Substitutions in a nanobody against a MerR family regulator

The target was a MerR family transcriptional regulator from Comamonadaceae, or possibly one domain of it.

Target sequence: MSATADWTWLDAQRAVGEAELAQMCELSLAEVGELVDYGALMPRETEPRQFSAACIAPLREAVRLRRHYDLDLFTVSLILGYLQRIMQLEQQLRGLQAHVPHPHELPREGPGGWREPHA

The site combined a helical surface with a neighbouring loop. The binder was a nanobody of 126 residues that reached this site mainly through CDR3, the third of its binding loops.

Starting design: QVQLQESGGGLVQAGGSLRLSCAASERNSSIDFMGWFRQGPGKEREFAAAISTSDGSTYYADSVKGRFTISRDNDKNTVYLQMNSLKPDDTAVYYCAAKAKGETFNVLIAELYNYWGQGTQVTVSS

Numbering ran sequentially along each chain, without an antibody scheme. On the target, the loop included G39, A40, L41 and M42, and the helical surface included S77, L78, G81, Y82, Q84 and R85. All structures and binding outcomes here were computed predictions, and none was measured in an experiment. Each round made substitutions in the binder, working from the best design so far and being judged against it.

Round 1. E103→I and N106→W were made together in CDR3. E103 had formed a salt bridge with target R44 and hydrogen bonds with target S52 and Q84. N106 had rested against target A40 and G81 while hydrogen bonding to the backbone of target S77. The modelled interaction got much weaker, and the pair was dropped. The variant could not be placed reliably, so its contacts were unknown. Lost polar bonds or crowding by the large tryptophan could each have been responsible.

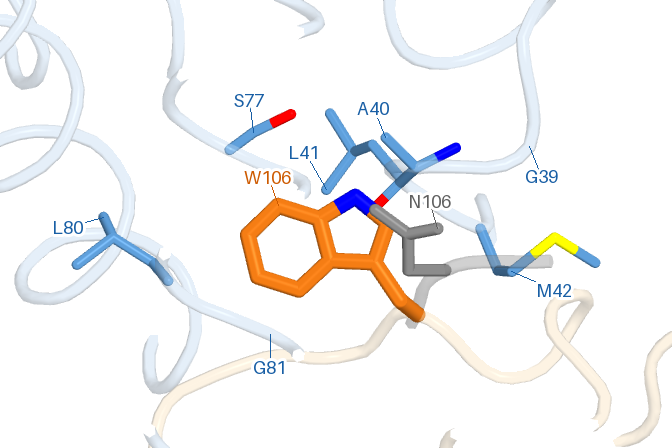
Binder N106→W near target A40, S77 and G81, with the old side chain in gray, the new one in orange and target residues in blue. Only one of the repeated predictions is pictured each time, with dashes for its possible hydrogen bonds; only those that persist from model to model count as bonds in the text.

Round 2. N106→Y replaced the same asparagine, and L112→R replaced a leucine that had leaned on target R85. This combination was predicted to be very harmful and was not kept. No dependable binding geometry emerged. Plausibly the tyrosine was too bulky to sit so near the helix, or the new arginine was repelled by the positive charge of target R85.

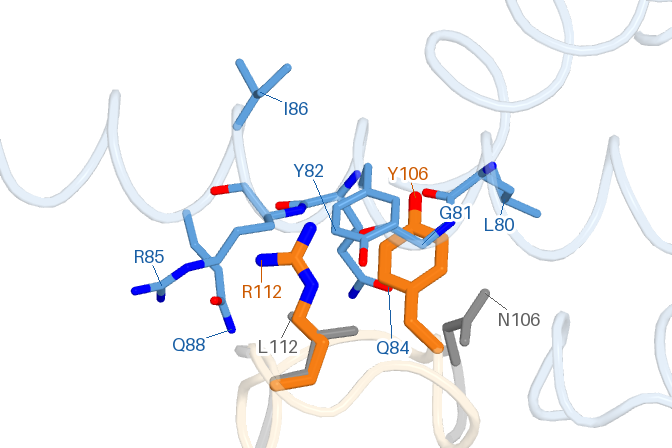
Binder N106→Y and L112→R, laid onto the earlier design's pose, near target G81, Q84 and R85.

Round 3. F105→Y was paired with E111→F. F105 had nestled among target L41, M42, C55, L80 and Q84, with backbone hydrogen bonds to L41 and Q84, and E111 had touched target Y82. The result was a far weaker modelled interaction, so the starting design stayed. With the variant's placement uncertain, a buried hydroxyl at binder position 105 and the exchange of a charge for a ring at 111 were only possible explanations.

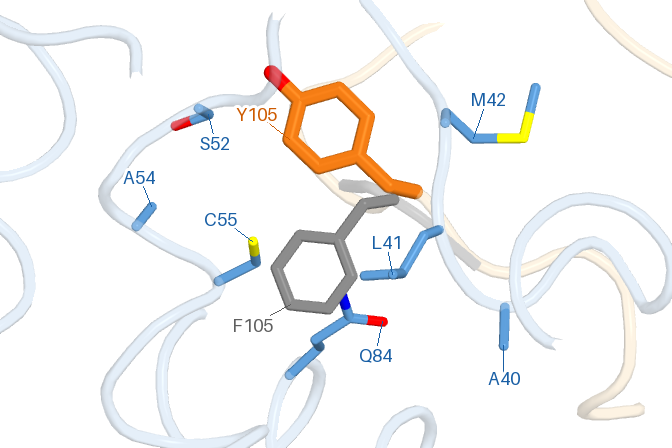
Binder F105→Y among target L41, M42, C55 and Q84.

Round 4. F33→H changed a CDR1 residue that had lain against target M42. The modelled interaction got much stronger, and this became the best design so far. The histidine itself had no lasting contact, but the interface shifted. Binder framework residues A61 and D62 met target F74, although D62 also approached the similarly charged target D72. Hydrogen bonds from binder S54, E103 and F105 to target E45, Q84 and L41, respectively, were lost. The smaller, more polar ring may have let the nanobody settle differently, making the benefit indirect.

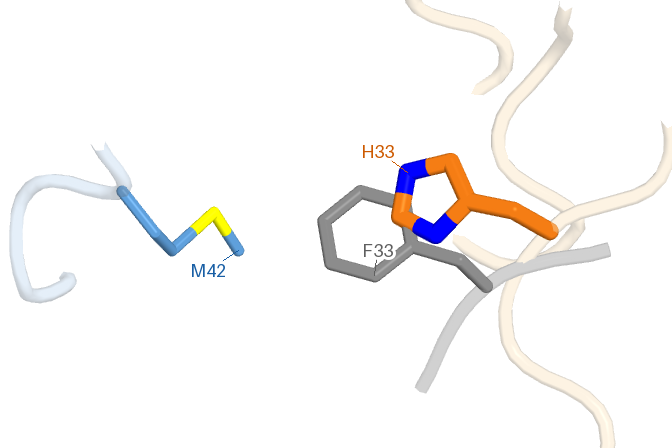
Binder F33→H beside target M42.

Round 5. L108→F and I109→M altered adjacent hydrophobic residues. L108 had touched target F74, S77 and L78, while I109 had covered target L78, G81 and Y82. The pair was predicted to be strongly harmful and was discarded. The prediction gave no trustworthy complex. Both replacements were still hydrophobic, which suggested that shape mattered along this helix.

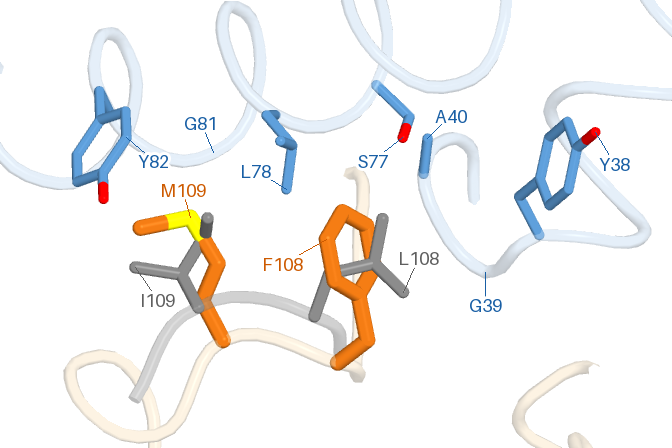
Binder L108→F and I109→M near target S77, L78, G81 and Y82.

Round 6. F105→Q came with E111→L. By now F105 lay along the target loop from G39 to M42, and E111 touched and hydrogen bonded to target Y82. The modelled interaction weakened sharply, and neither substitution was kept. The binder's position was left unresolved. Leucine could not have preserved the hydrogen bond, and polar glutamine may have suited the largely nonpolar loop poorly, but the effects could not be separated.

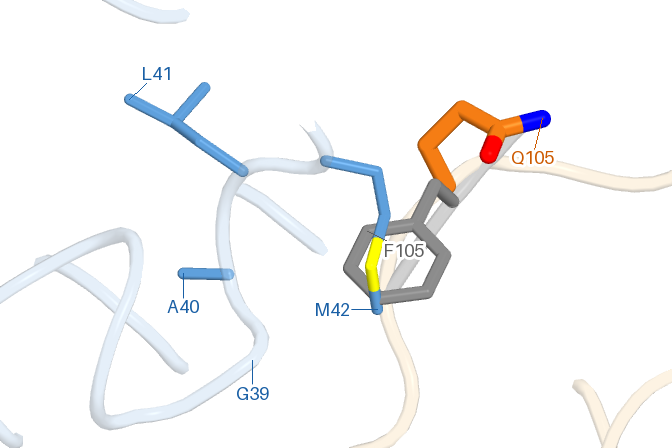
Binder F105→Q beside target G39, A40, L41 and M42.

Round 7. T104→K replaced a threonine touching target Q84, and N106→Q lengthened the residue that sat on target G81 and bonded to the backbone of target S77. These substitutions were predicted to do great harm and were set aside. There was no reliable structure to inspect. Every replacement of binder N106 had been larger and had fared badly, consistent with a tight space, although none had been tested alone.

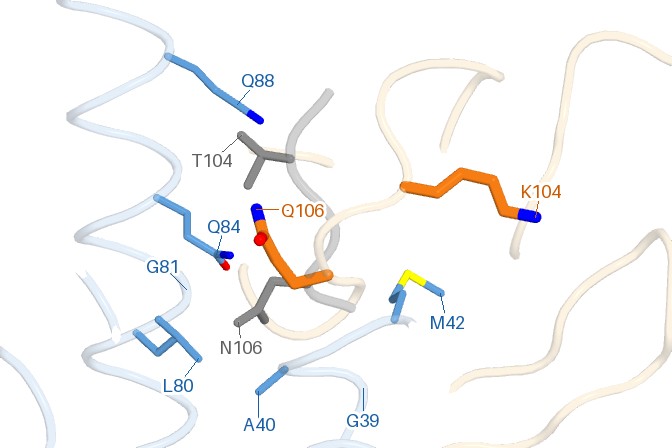
Binder N106→Q and T104→K near target A40, G81 and Q84.

Round 8. F105→V shrank the side chain lying along target G39 to M42, while L112→F enlarged one that had only grazed target R85 and Q88. Together they strengthened the modelled interaction, and both were carried forward. V105 touched target Q84, and F112 lay against target Q84 and R85. Binder N106 gained a hydrogen bond to target Q84, binder T104 lost contact with it, and binder V107 reached target M42. The ring at 112 may have covered the long target side chains better than leucine had, though the credit belonged to the pair. Binder position 105 evidently did not require a ring.

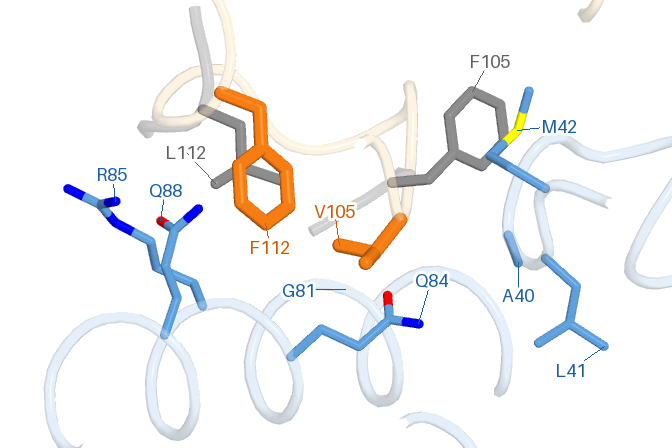
Binder F105→V and L112→F near target M42, Q84, R85 and Q88.

Round 9. T58→S removed a methyl group from a CDR2 residue that had just brushed target D37. It was predicted to be harmless but brought no clear gain, so threonine stayed. Serine made the same marginal contact, while binder V105 moved from target Q84 to M42. The methyl probably contributed little at this edge of the interface.

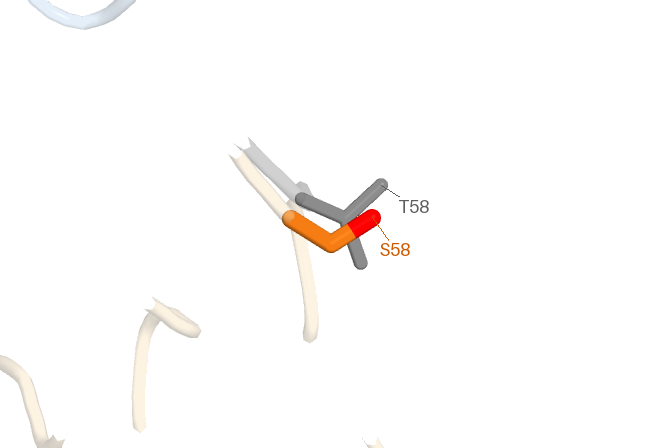
Binder T58→S, with no target residue close enough to be drawn.

Round 10. I109→M was tried alone, at the residue spanning target L78, G81 and Y82. The modelled interaction became far weaker, and isoleucine was retained. No convincing bound arrangement was found. This substitution could therefore have accounted for round 5 by itself. Because glycine has no side chain, target G81 probably left a hollow that branched isoleucine filled better than longer, more flexible methionine.

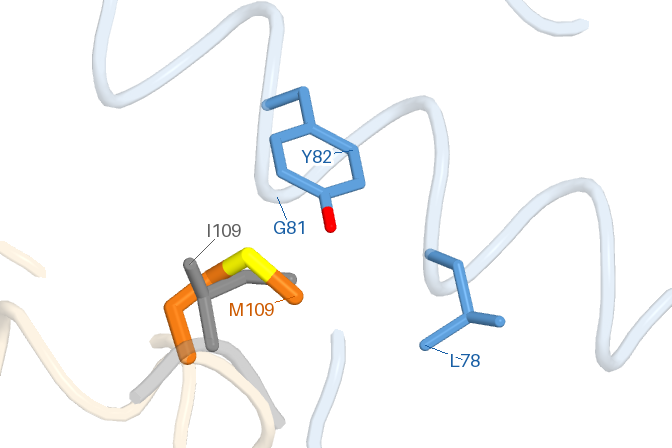
Binder I109→M beside target L78, G81 and Y82.

Round 11. E111→Q neutralised a residue touching target R85, and F112→Y added a hydroxyl to the ring lying on target Q84 and R85. The two were predicted to be very harmful and were rejected. Q111 only skimmed target Y82 and R85. Y112 stayed against target R85 and hydrogen bonded to the target backbone at G81 and R85. Binder L108 gained contact with target F74, but binder N106 lost its bond to target Q84. The contacts did not clearly explain so large a decline, although losing a negative charge near target R85 may have contributed.

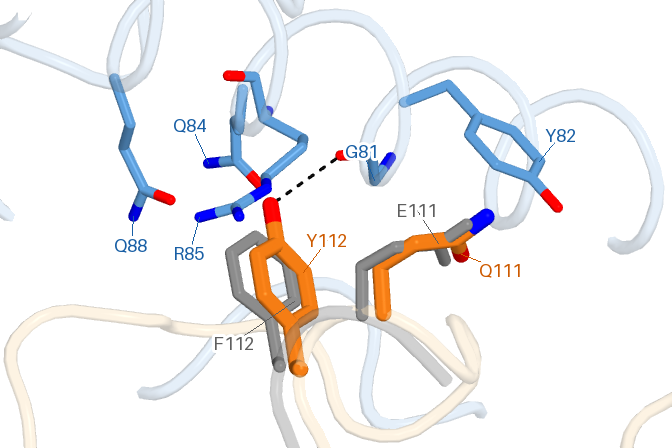
Binder F112→Y and E111→Q near target G81, Y82, Q84 and R85.

Round 12. Y59→H in CDR2 accompanied T104→V in CDR3. Y59 had rested on target D37, Y38 and G39, and T104 on target M42. The pair was predicted to be helpful and joined the best design so far. H59 stayed against target Y38 and G39 and hydrogen bonded to the target backbone at D37 and G39, while V104 touched target Q84. Binder H33 and V105 gained contact with target M42, and binder L108 with target G39. In exchange, binder V105 and N106 let go of target Q84, and binder V107 left target M42. Histidine's ring nitrogens plausibly suited the exposed backbone, but its effect was not isolated from valine's.

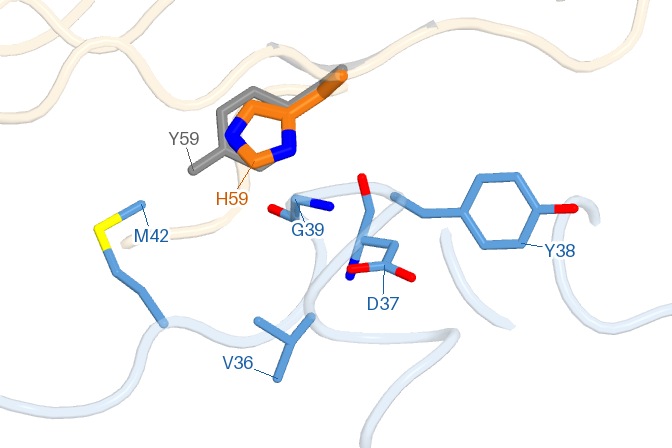
Binder Y59→H beside target D37, Y38 and G39.

Round 13. T58→M and V107→W were combined. T58 had made glancing contact with target D37, whereas V107 had pressed against target G39, their backbones joined by a hydrogen bond. A much weaker modelled interaction followed, and both were dropped. The complex was too uncertain to yield contacts. Tryptophan may have forced the backbones apart, though methionine could not be excluded as a cause.

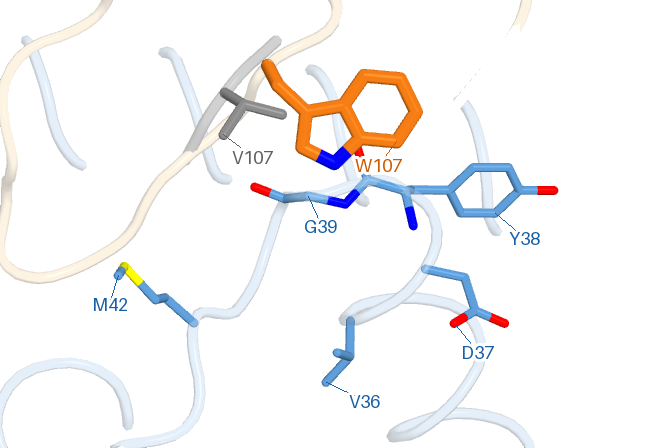
Binder V107→W near target Y38, G39 and M42.

Round 14. I109→G removed the side chain covering target L78, G81 and Y82, and F112→Q replaced the ring covering target G81, Q84 and R85. The predicted effect was severely harmful, so the best design so far stood. Neither new residue kept a stable contact. Binder H33 and V104 lost target M42 and Q84, respectively, and binder D55 neared the likewise negative target E45. Binder H59 gained a hydrogen bond to the backbone of target V36, but this apparently could not offset the loss of hydrophobic cover along the helix.

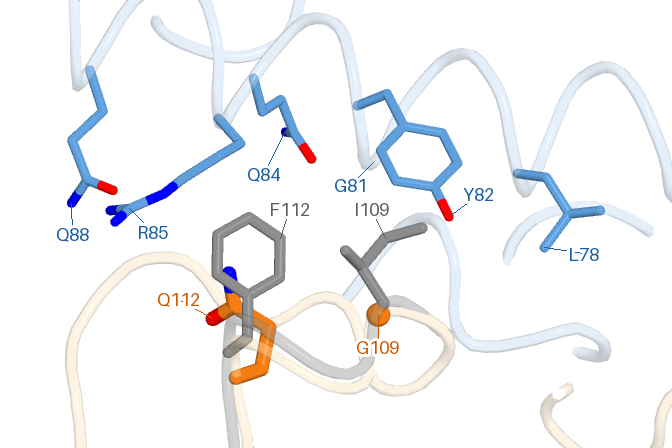
Binder F112→Q and I109→G near target L78, G81, Y82, Q84 and R85.

Round 15. L108→W enlarged a residue that had bridged target G39 and A40 in the loop and target F74, S77 and L78 in the helix. The modelled interaction got far weaker, and leucine stayed. The variant had no well-defined position on the target. The space between loop and helix was probably too narrow for an aromatic ring, a reading also compatible with round 5.

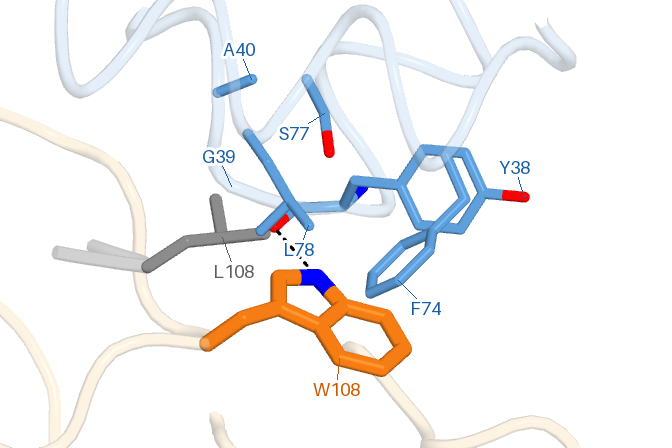
Binder L108→W among target G39, A40, F74, S77 and L78.

The overall best design came from round 12 and carried F33→H, Y59→H, T104→V, F105→V and L112→F. Its modelled interaction was much stronger than that of the starting design, and its interface was predicted with confidence.

Final design: QVQLQESGGGLVQAGGSLRLSCAASERNSSIDHMGWFRQGPGKEREFAAAISTSDGSTHYADSVKGRFTISRDNDKNTVYLQMNSLKPDDTAVYYCAAKAKGEVVNVLIAEFYNYWGQGTQVTVSS

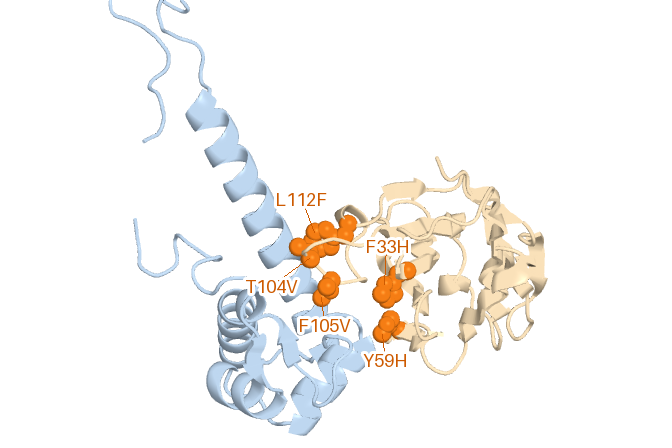
The whole final complex, with the target in pale blue, the binder in pale orange and the side chains that differ from the start as orange spheres.

Against this target, the predictions favored a closely fitted CDR3. The clearest evidence was for branched aliphatic side chains at binder L108, between the target's loop and helix, and binder I109, over target G81. Paired substitutions also supported compact residues at binder N106 and V107, which bonded to the target backbone, valines at 104 and 105, and glutamate at 111 with phenylalanine at 112 beside target R85. Outside CDR3, they favored histidine at binder position 33 and, less certainly, at 59, with framework A61 and D62 resting on target F74.

The predictions argued against added bulk at binder positions 106 to 108 and a flexible or missing side chain at 109. More tentatively, they disfavored removing the charge at binder position 111 or adding polar groups at 112. Overall, they appeared to reward matching the target's shape more than simply adding hydrogen bonds or hydrophobic surface.